The starting design is an antibody Fv directed at an ASCH domain-containing protein from a Candidatus Bathyarchaeota archaeon. It sits against a largely helical patch of the target, engaging it with both VH and VL. All structures and binding outcomes here are computed, and none is measured.

Target: MSYMPAISFSGVTSIGPFWKQILEGRKTQTCRRPRKRPIKEGDRLVLYWKQRIPRNRKPIHLIGVAVCTRVERKKYRDFAFDDQFARRDGFRDSEELRKWFGPVEVHGDEIYEVIHFKLLSKDGGREEQK

Starting design: VH: QVQLQQSDAELVKPGASVKISCKASGYNFNYYLMHWVKQKPEQGLEWIGYILPDSDITKYNEKFKGKATLTADKSSSTAYMQLNSLTSEDSAVYFCKMVLKSYWGQGTTLTVSS VL: DIVMTQSQKFMSTSLGNRVSVTCKASQNVREYLAWFQQKPGQSPKTLIYSATTRHSGVPDRFTGSGSGTDFTLTINNVQSEDLAEYFCQQYLDPRLTFGGGTKLEIK

Structure prediction before any mutation:
Amino acid sequence: MSYMPAISFSGVTSIGPFWKQILEGRKTQTCRRPRKRPIKEGDRLVLYWKQRIPRNRKPIHLIGVAVCTRVERKKYRDFAFDDQFARRDGFRDSEELRKWFGPVEVHGDEIYEVIHFKLLSKDGGREEQK
Amino acid sequence: QVQLQQSDAELVKPGASVKISCKASGYNFNYYLMHWVKQKPEQGLEWIGYILPDSDITKYNEKFKGKATLTADKSSSTAYMQLNSLTSEDSAVYFCKMVLKSYWGQGTTLTVSS
Amino acid sequence: DIVMTQSQKFMSTSLGNRVSVTCKASQNVREYLAWFQQKPGQSPKTLIYSATTRHSGVPDRFTGSGSGTDFTLTINNVQSEDLAEYFCQQYLDPRLTFGGGTKLEIK
Repeated sequence: MSYMPAISFSGVTSIGPFWKQILEGRKTQTCRRPRKRPIKEGDRLVLYWKQRIPRNRKPIHLIGVAVCTRVERKKYRDFAFDDQFARRDGFRDSEELRKWFGPVEVHGDEIYEVIHFKLLSKDGGREEQK
Repeated sequence: QVQLQQSDAELVKPGASVKISCKASGYNFNYYLMHWVKQKPEQGLEWIGYILPDSDITKYNEKFKGKATLTADKSSSTAYMQLNSLTSEDSAVYFCKMVLKSYWGQGTTLTVSS
Repeated sequence: DIVMTQSQKFMSTSLGNRVSVTCKASQNVREYLAWFQQKPGQSPKTLIYSATTRHSGVPDRFTGSGSGTDFTLTINNVQSEDLAEYFCQQYLDPRLTFGGGTKLEIK
């Protein structure tokens, strides 16, 4: 079984685009809505970014391959004011995170899977054919 | 139904301190920000700060740092705002407010007179 | 800070008319915009939240529209009790900011 979930990153925050933050080791987690086929600790992940504007035959920009190191299930209100959480997710602080996710009073009960990852290779690697 | 009940009007002398209360009911007080807003007569609304009662996290408008101190008592579902070193510029109506479905307290009038 | 601008300080209309109060945000606030009515000596009364959702007990003649940066409160069939000041407020950023207000006069 060769399932490798792919995760795209197209966001930009005050500290830079997510893809660059991942390459630099600053962004080490992502919050996603629960998936049909859950990501589990140990899974290998293909991380990539796409430009927001569609372009014919534009290649997908591979960030790299990562390993999922932990998955947490959290309500938004449980992390909405946590500055360290926000920084791991690629935000300057929890205030920027809340602008992204919206008011905690409205969205606080929404459930997220927090996928922690460690980058294994930066360009997905090339396999020499034999 | 959400209800925010504030303490009565205050008449105080310059240099004094005052503590205004806001008792909340009809929702889980601990989970949501309690905001405080100032309104001078014939003037607009000015945000003072917020508190999250669960963890006592606060944020203040820079203009009110040192002037206002926000606290919360989870056991009584009551938020407090203390205003220090009062001057005539602090005479205003003060509101507590929550954002979820946008509820306001009835207001507390503060008059600072010499 | 997100600046909320209500360019119309005063508006005058007649009973039964339709009036629109505008509000502009300096940054995209998505749908996180509320409208309040305030009469002299009273606390603000919420009319609209989430840009378009009427608060409990608010008559159907009050409608909110817009998203992002441009918002409108529309009052259809203006009634005498609608004599008040109207404010917008953003709450995307928990550092709340308010419009300067629009006073509605009824001839």

Residues are numbered sequentially along each chain. VH L33, L52 and I57 gather around target F81, and VH Y31 rests against target R77. VH Y32, L33, V99 and L100 meet target E105, while VH Y50 hydrogen-bonds to target R98. VL Y32 and Y91 lie against target P103, with VL Y32 also hydrogen-bonding to target H107. Salt bridges join VH K59 to target E95 and VL D93 to target K99.

The first design carries VH L100G, removing a CDR-H3 leucine that presses against target E105. Predicted affinity improves, and the design becomes the baseline. The glycine only grazes target E105 and V106. Removing a bulky, nonpolar side chain may relieve crowding around the glutamate.

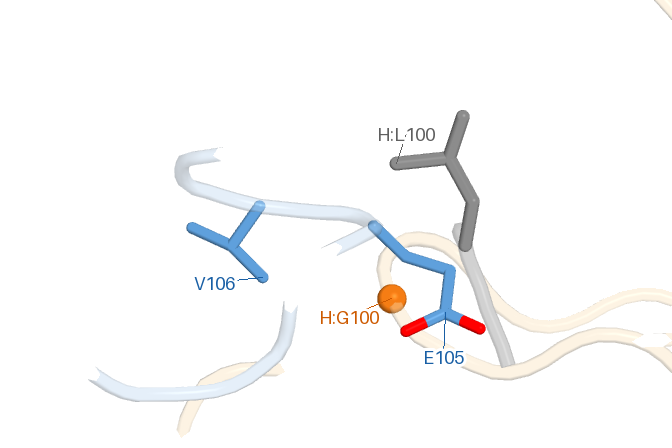
VH L100G beside target E105 and V106, with the old side chain gray, the new residue orange and target residues blue. Only one of the repeated predictions is pictured each time, with dashes for its possible hydrogen bonds; the discussion ignores those that don't recur across predictions.

The next design combines VH L33P and L52N. Both leucines touch target F81, and the backbone of VH L33 hydrogen-bonds to target E105. Against the baseline, the variant wins on predicted affinity, and both substitutions are kept. VH P33 gives up that bond but contacts target F81, V104 and E105. VH N52 stays against F81, and VL Q27 gains a hydrogen bond to target K99. Proline may stiffen CDR-H1 in a suitable shape, although its effect is not isolated.

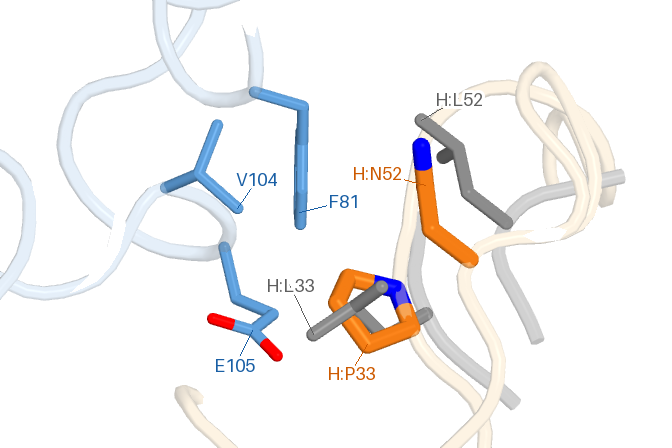
VH L33P and L52N with target F81, V104 and E105.

VH P33H and Y50E replace the proline lying against target F81, V104 and E105, and a tyrosine that touches F81 and hydrogen-bonds to target R98. With both in the sequence, expected affinity is far lower, and the baseline stands. The variant cannot be placed reliably on the target. A larger polar ring and a carboxylate probably suit the surroundings of F81 poorly.

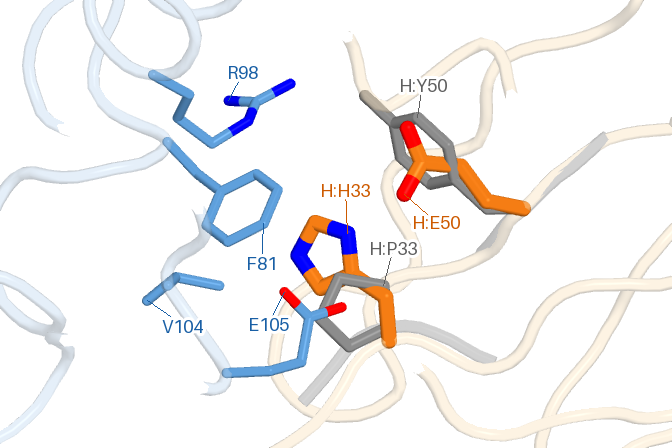
VH P33H and Y50E overlaid on the baseline pose, with target F81, R98, V104 and E105.

VL Y32D is paired with VL D93M. The tyrosine covers target G102, P103, V106 and H107 and hydrogen-bonds to the histidine, while the aspartate lies near the like-charged target E95. The pair sharply reduces predicted binding and is discarded. No dependable binding geometry emerges. Losing the aromatic cover over P103 plausibly outweighs any relief of charge repulsion.

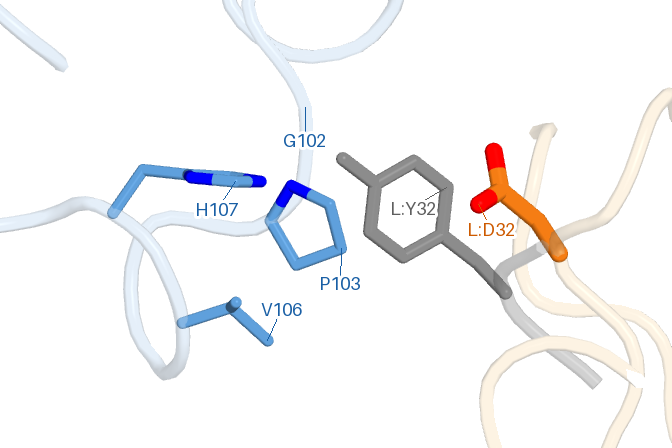
VL Y32D overlaid on the baseline pose, with target G102, P103, V106 and H107.

VH Y32Q and N52M alter residues that contact target E105 and F81, respectively. They produce weaker predicted binding and are not kept. Each new side chain retains its partner, while the bond from VL Q27 to target K99 disappears and VL D93 no longer lies near target E95. These contacts do not clearly explain the decline, though flexible side chains may fit less snugly.

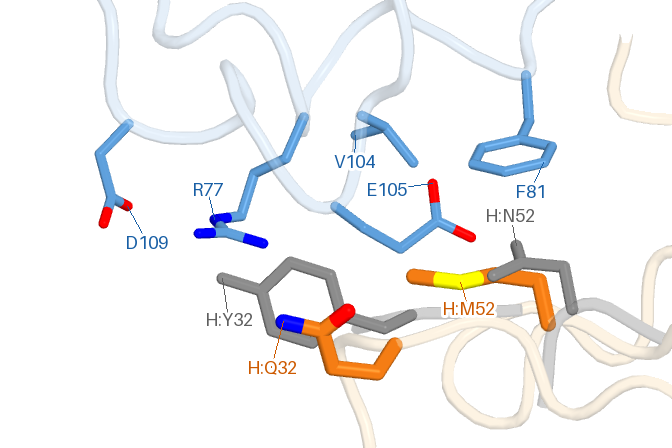
VH Y32Q and N52M with target R77, F81, V104, E105 and D109.

Next come VH N30T, at a position without stable target contact, and VL P94T, where proline only brushes target E95 and R98. The complex is predicted to form more readily, and this design becomes the baseline. VL T94 lies against R98 and hydrogen-bonds to it, VH T30 makes no lasting contact, and the VL Q27 bond to target K99 is lost. A small hydroxyl partner for the arginine is the likelier source of the gain, but the substitutions are not tested separately.

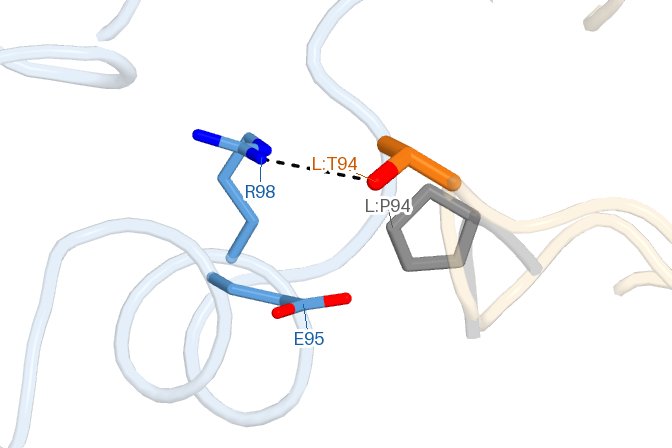
VL P94T with target E95 and R98.

VH Y31N changes the tyrosine against target R77, and VL Y32W changes the one that touches target P103 and V106 and hydrogen-bonds to H107. Predicted affinity falls steeply, so the baseline is unchanged. VH N31 keeps contact with R77 and adds a backbone hydrogen bond to it. VL W32 touches all three of its predecessor's partners but makes no bond to H107, and VH Y32 loses contact with target V104. Aromatic bulk may be a poor replacement for the tyrosine hydroxyl.

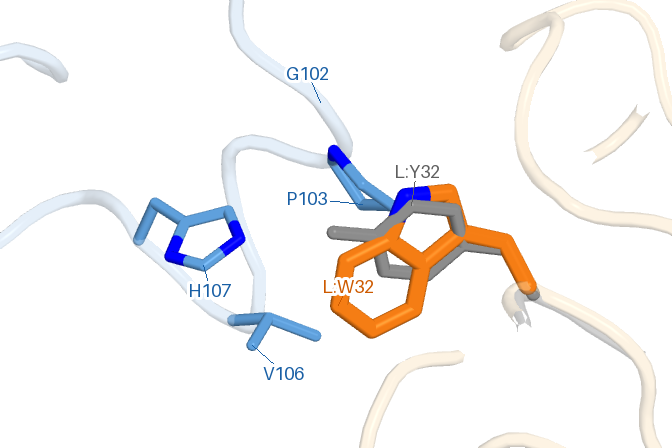
VL Y32W with target G102, P103, V106 and H107.

VH P33L restores leucine in place of the proline touching target F81 and V104, while VL Y32F removes the hydroxyl that bonds to target H107. The variant loses heavily to the baseline on predicted affinity and is dropped. VH L33 touches F81 and regains its backbone bond to target E105, and VL F32 contacts target P103, V106 and H107 without a hydrogen bond. New bonds link the VH Y31 backbone to target R77 and VL R30 to the target W100 backbone, but VL T94 loses its bond to target R98 and VH Y32 its contact with V104. The new bonds apparently cannot make up for the proline, the hydroxyl or both.

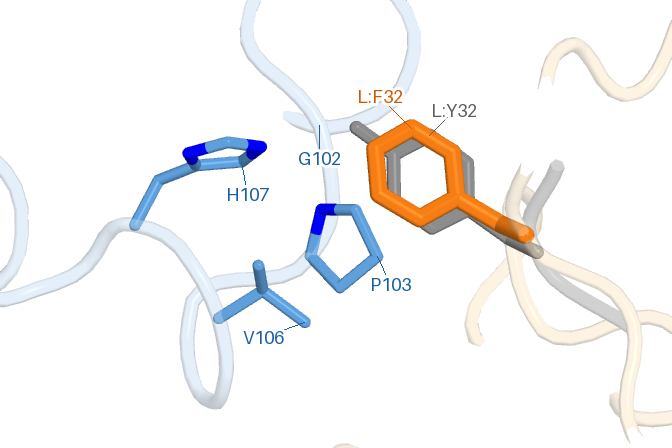
VL Y32F with target G102, P103, V106 and H107.

VL Y91W enlarges a ring that rests on target P103. Expected affinity is about the same, and the baseline keeps tyrosine. The tryptophan reaches target V106 as well as P103, while VH P33 loses contact with target V104. This position seems to accommodate either ring.

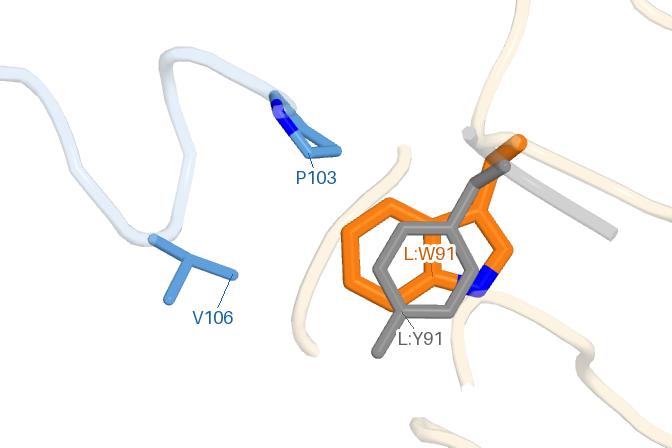
VL Y91W with target P103 and V106.

VH N52L returns leucine to a position touching target F81, and VH D54A removes a carboxylate with no persistent target contact. The pair improves predicted binding and is carried forward. VH L52 lies against F81, VH A54 forms no steady contact, and VH P33 loses touch with target V104. Leucine probably suits the phenyl ring better than asparagine, and removing a negative charge may help near this partly acidic patch. Neither effect is isolated.

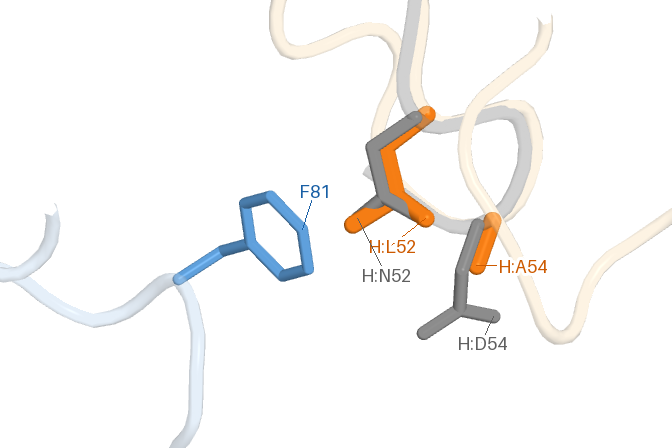
VH N52L and D54A with target F81.

VH Y32W enlarges the residue against target V104 and E105, and VL T94Y enlarges the one bonded to target R98. The result is much weaker predicted binding, and neither is retained. VH W32 extends its contacts to target R77 and G108, while VH P33 and VL Y32 also gain contacts. VL Y94 bonds to target E95 instead of R98, and VL R95 no longer rests against E95. The extra surface may matter less than the disturbed polar pairings.

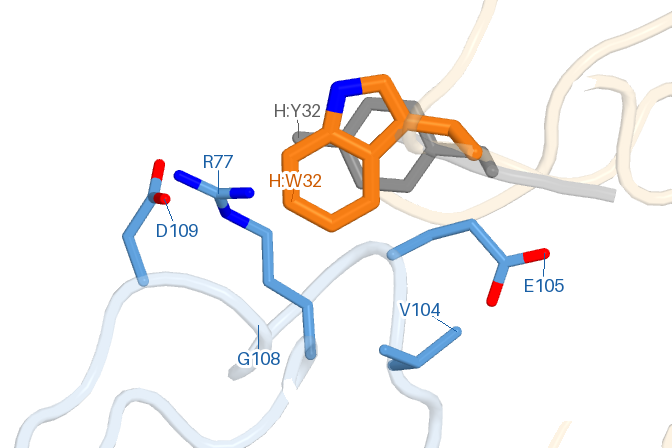
VH Y32W with target R77, V104, E105, G108 and D109.

VH Y50I replaces the tyrosine that touches target F81 and bonds to R98, and VL R95K replaces an arginine now salt-bridged to target E95. The complex is expected to form less readily, and the baseline stays. VH I50 keeps only the F81 contact, and VL K95 has no stable partner, despite its conserved charge. A new hydrogen bond from VH H35 to target E105 and added VH P33 contacts seem insufficient to offset the lost polar links.

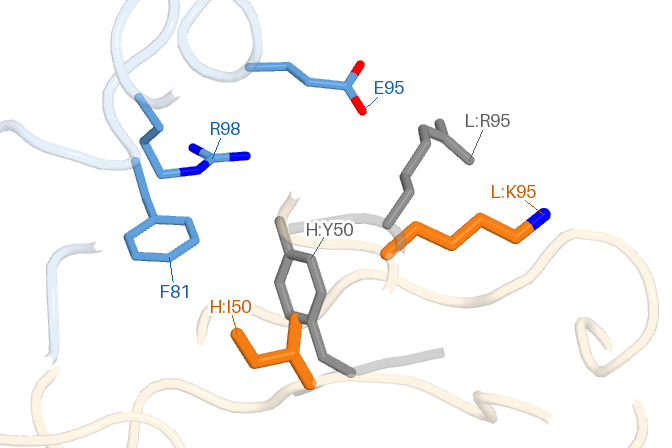
VH Y50I and VL R95K with target F81, E95 and R98.

VH P33Q alters the proline against target F81, together with VL Y32F at the tyrosine that covers target P103 and bonds to H107. Predicted affinity is greatly reduced, and the design is set aside. Its placement on the target is uncertain. As with the earlier leucine pairing, losing the proline, the hydroxyl or both could be responsible.

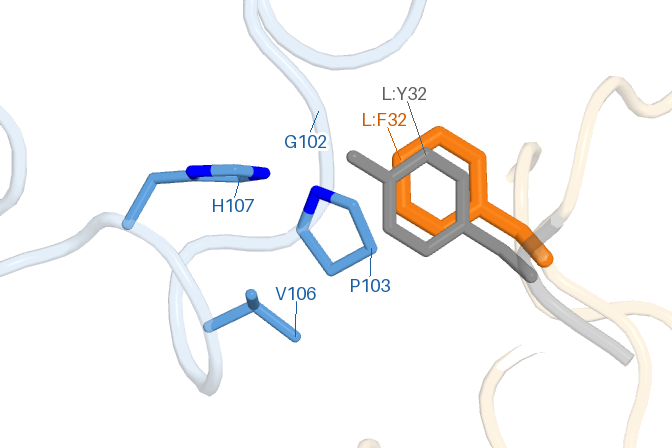
VL Y32F overlaid on the baseline pose, with target G102, P103, V106 and H107.

VL Y32V changes the same tyrosine at target P103 and H107, and VL L92Y replaces a leucine against target K99. The variant loses to the baseline on predicted affinity by a wide margin and is not kept. The Fv adopts a different pose, with VL V32 against target F81 and VL Y92 hydrogen-bonding to target R77 and D78. Valine is probably too small to hold the original position over P103.

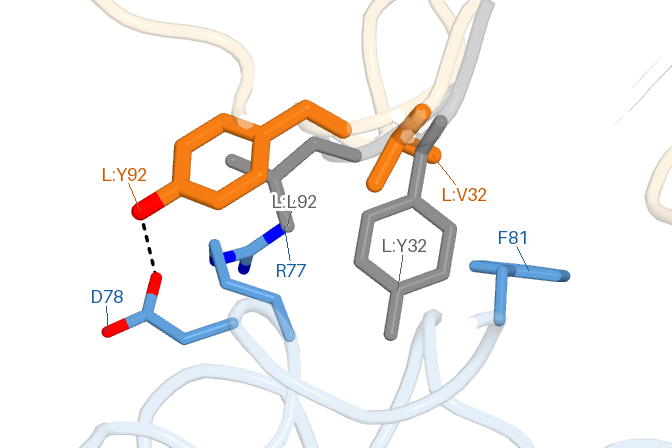
VL Y32V and L92Y with target R77, D78 and F81, and the baseline binder overlaid on the new pose.

The best design overall is the baseline established with VH N52L and D54A. It differs from the start by VH N30T, L33P, D54A and L100G and by VL P94T. Its predicted binding is far better than that of the start, and its interface is modelled with confidence.

Final design: VH: QVQLQQSDAELVKPGASVKISCKASGYNFTYYPMHWVKQKPEQGLEWIGYILPASDITKYNEKFKGKATLTADKSSSTAYMQLNSLTSEDSAVYFCKMVGKSYWGQGTTLTVSS VL: DIVMTQSQKFMSTSLGNRVSVTCKASQNVREYLAWFQQKPGQSPKTLIYSATTRHSGVPDRFTGSGSGTDFTLTINNVQSEDLAEYFCQQYLDTRLTFGGGTKLEIK

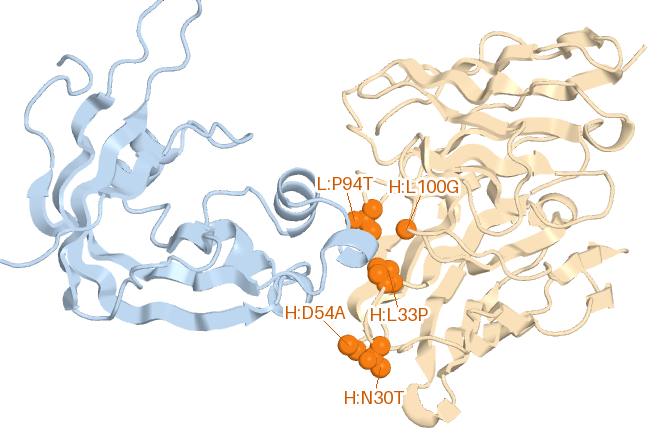
The final complex, with the target pale blue, the binder pale orange and side chains that differ from the start shown as orange spheres.

For this target, the predictions favor nonpolar cover of F81 by VH P33, L52 and the ring of Y50. Near target E105 they favor tyrosine at VH 32 and glycine over leucine at VH 100. Target P103 is best met by aromatic rings: tyrosine or tryptophan at VL 91, and tyrosine at VL 32, whose hydroxyl reaches target H107. The polar edge is served by hydroxyls at VH 50 and VL 94 for target R98, arginine at VL 95 for target E95, and aspartate at VL 93 for target K99.

The predictions argue against replacing VL Y32 or VH P33, adding bulk at VH 32 together with VL 94, or trading specific hydrogen bonds for more contact surface. Because these changes were all tested in pairs, the individual preferences remain inferences.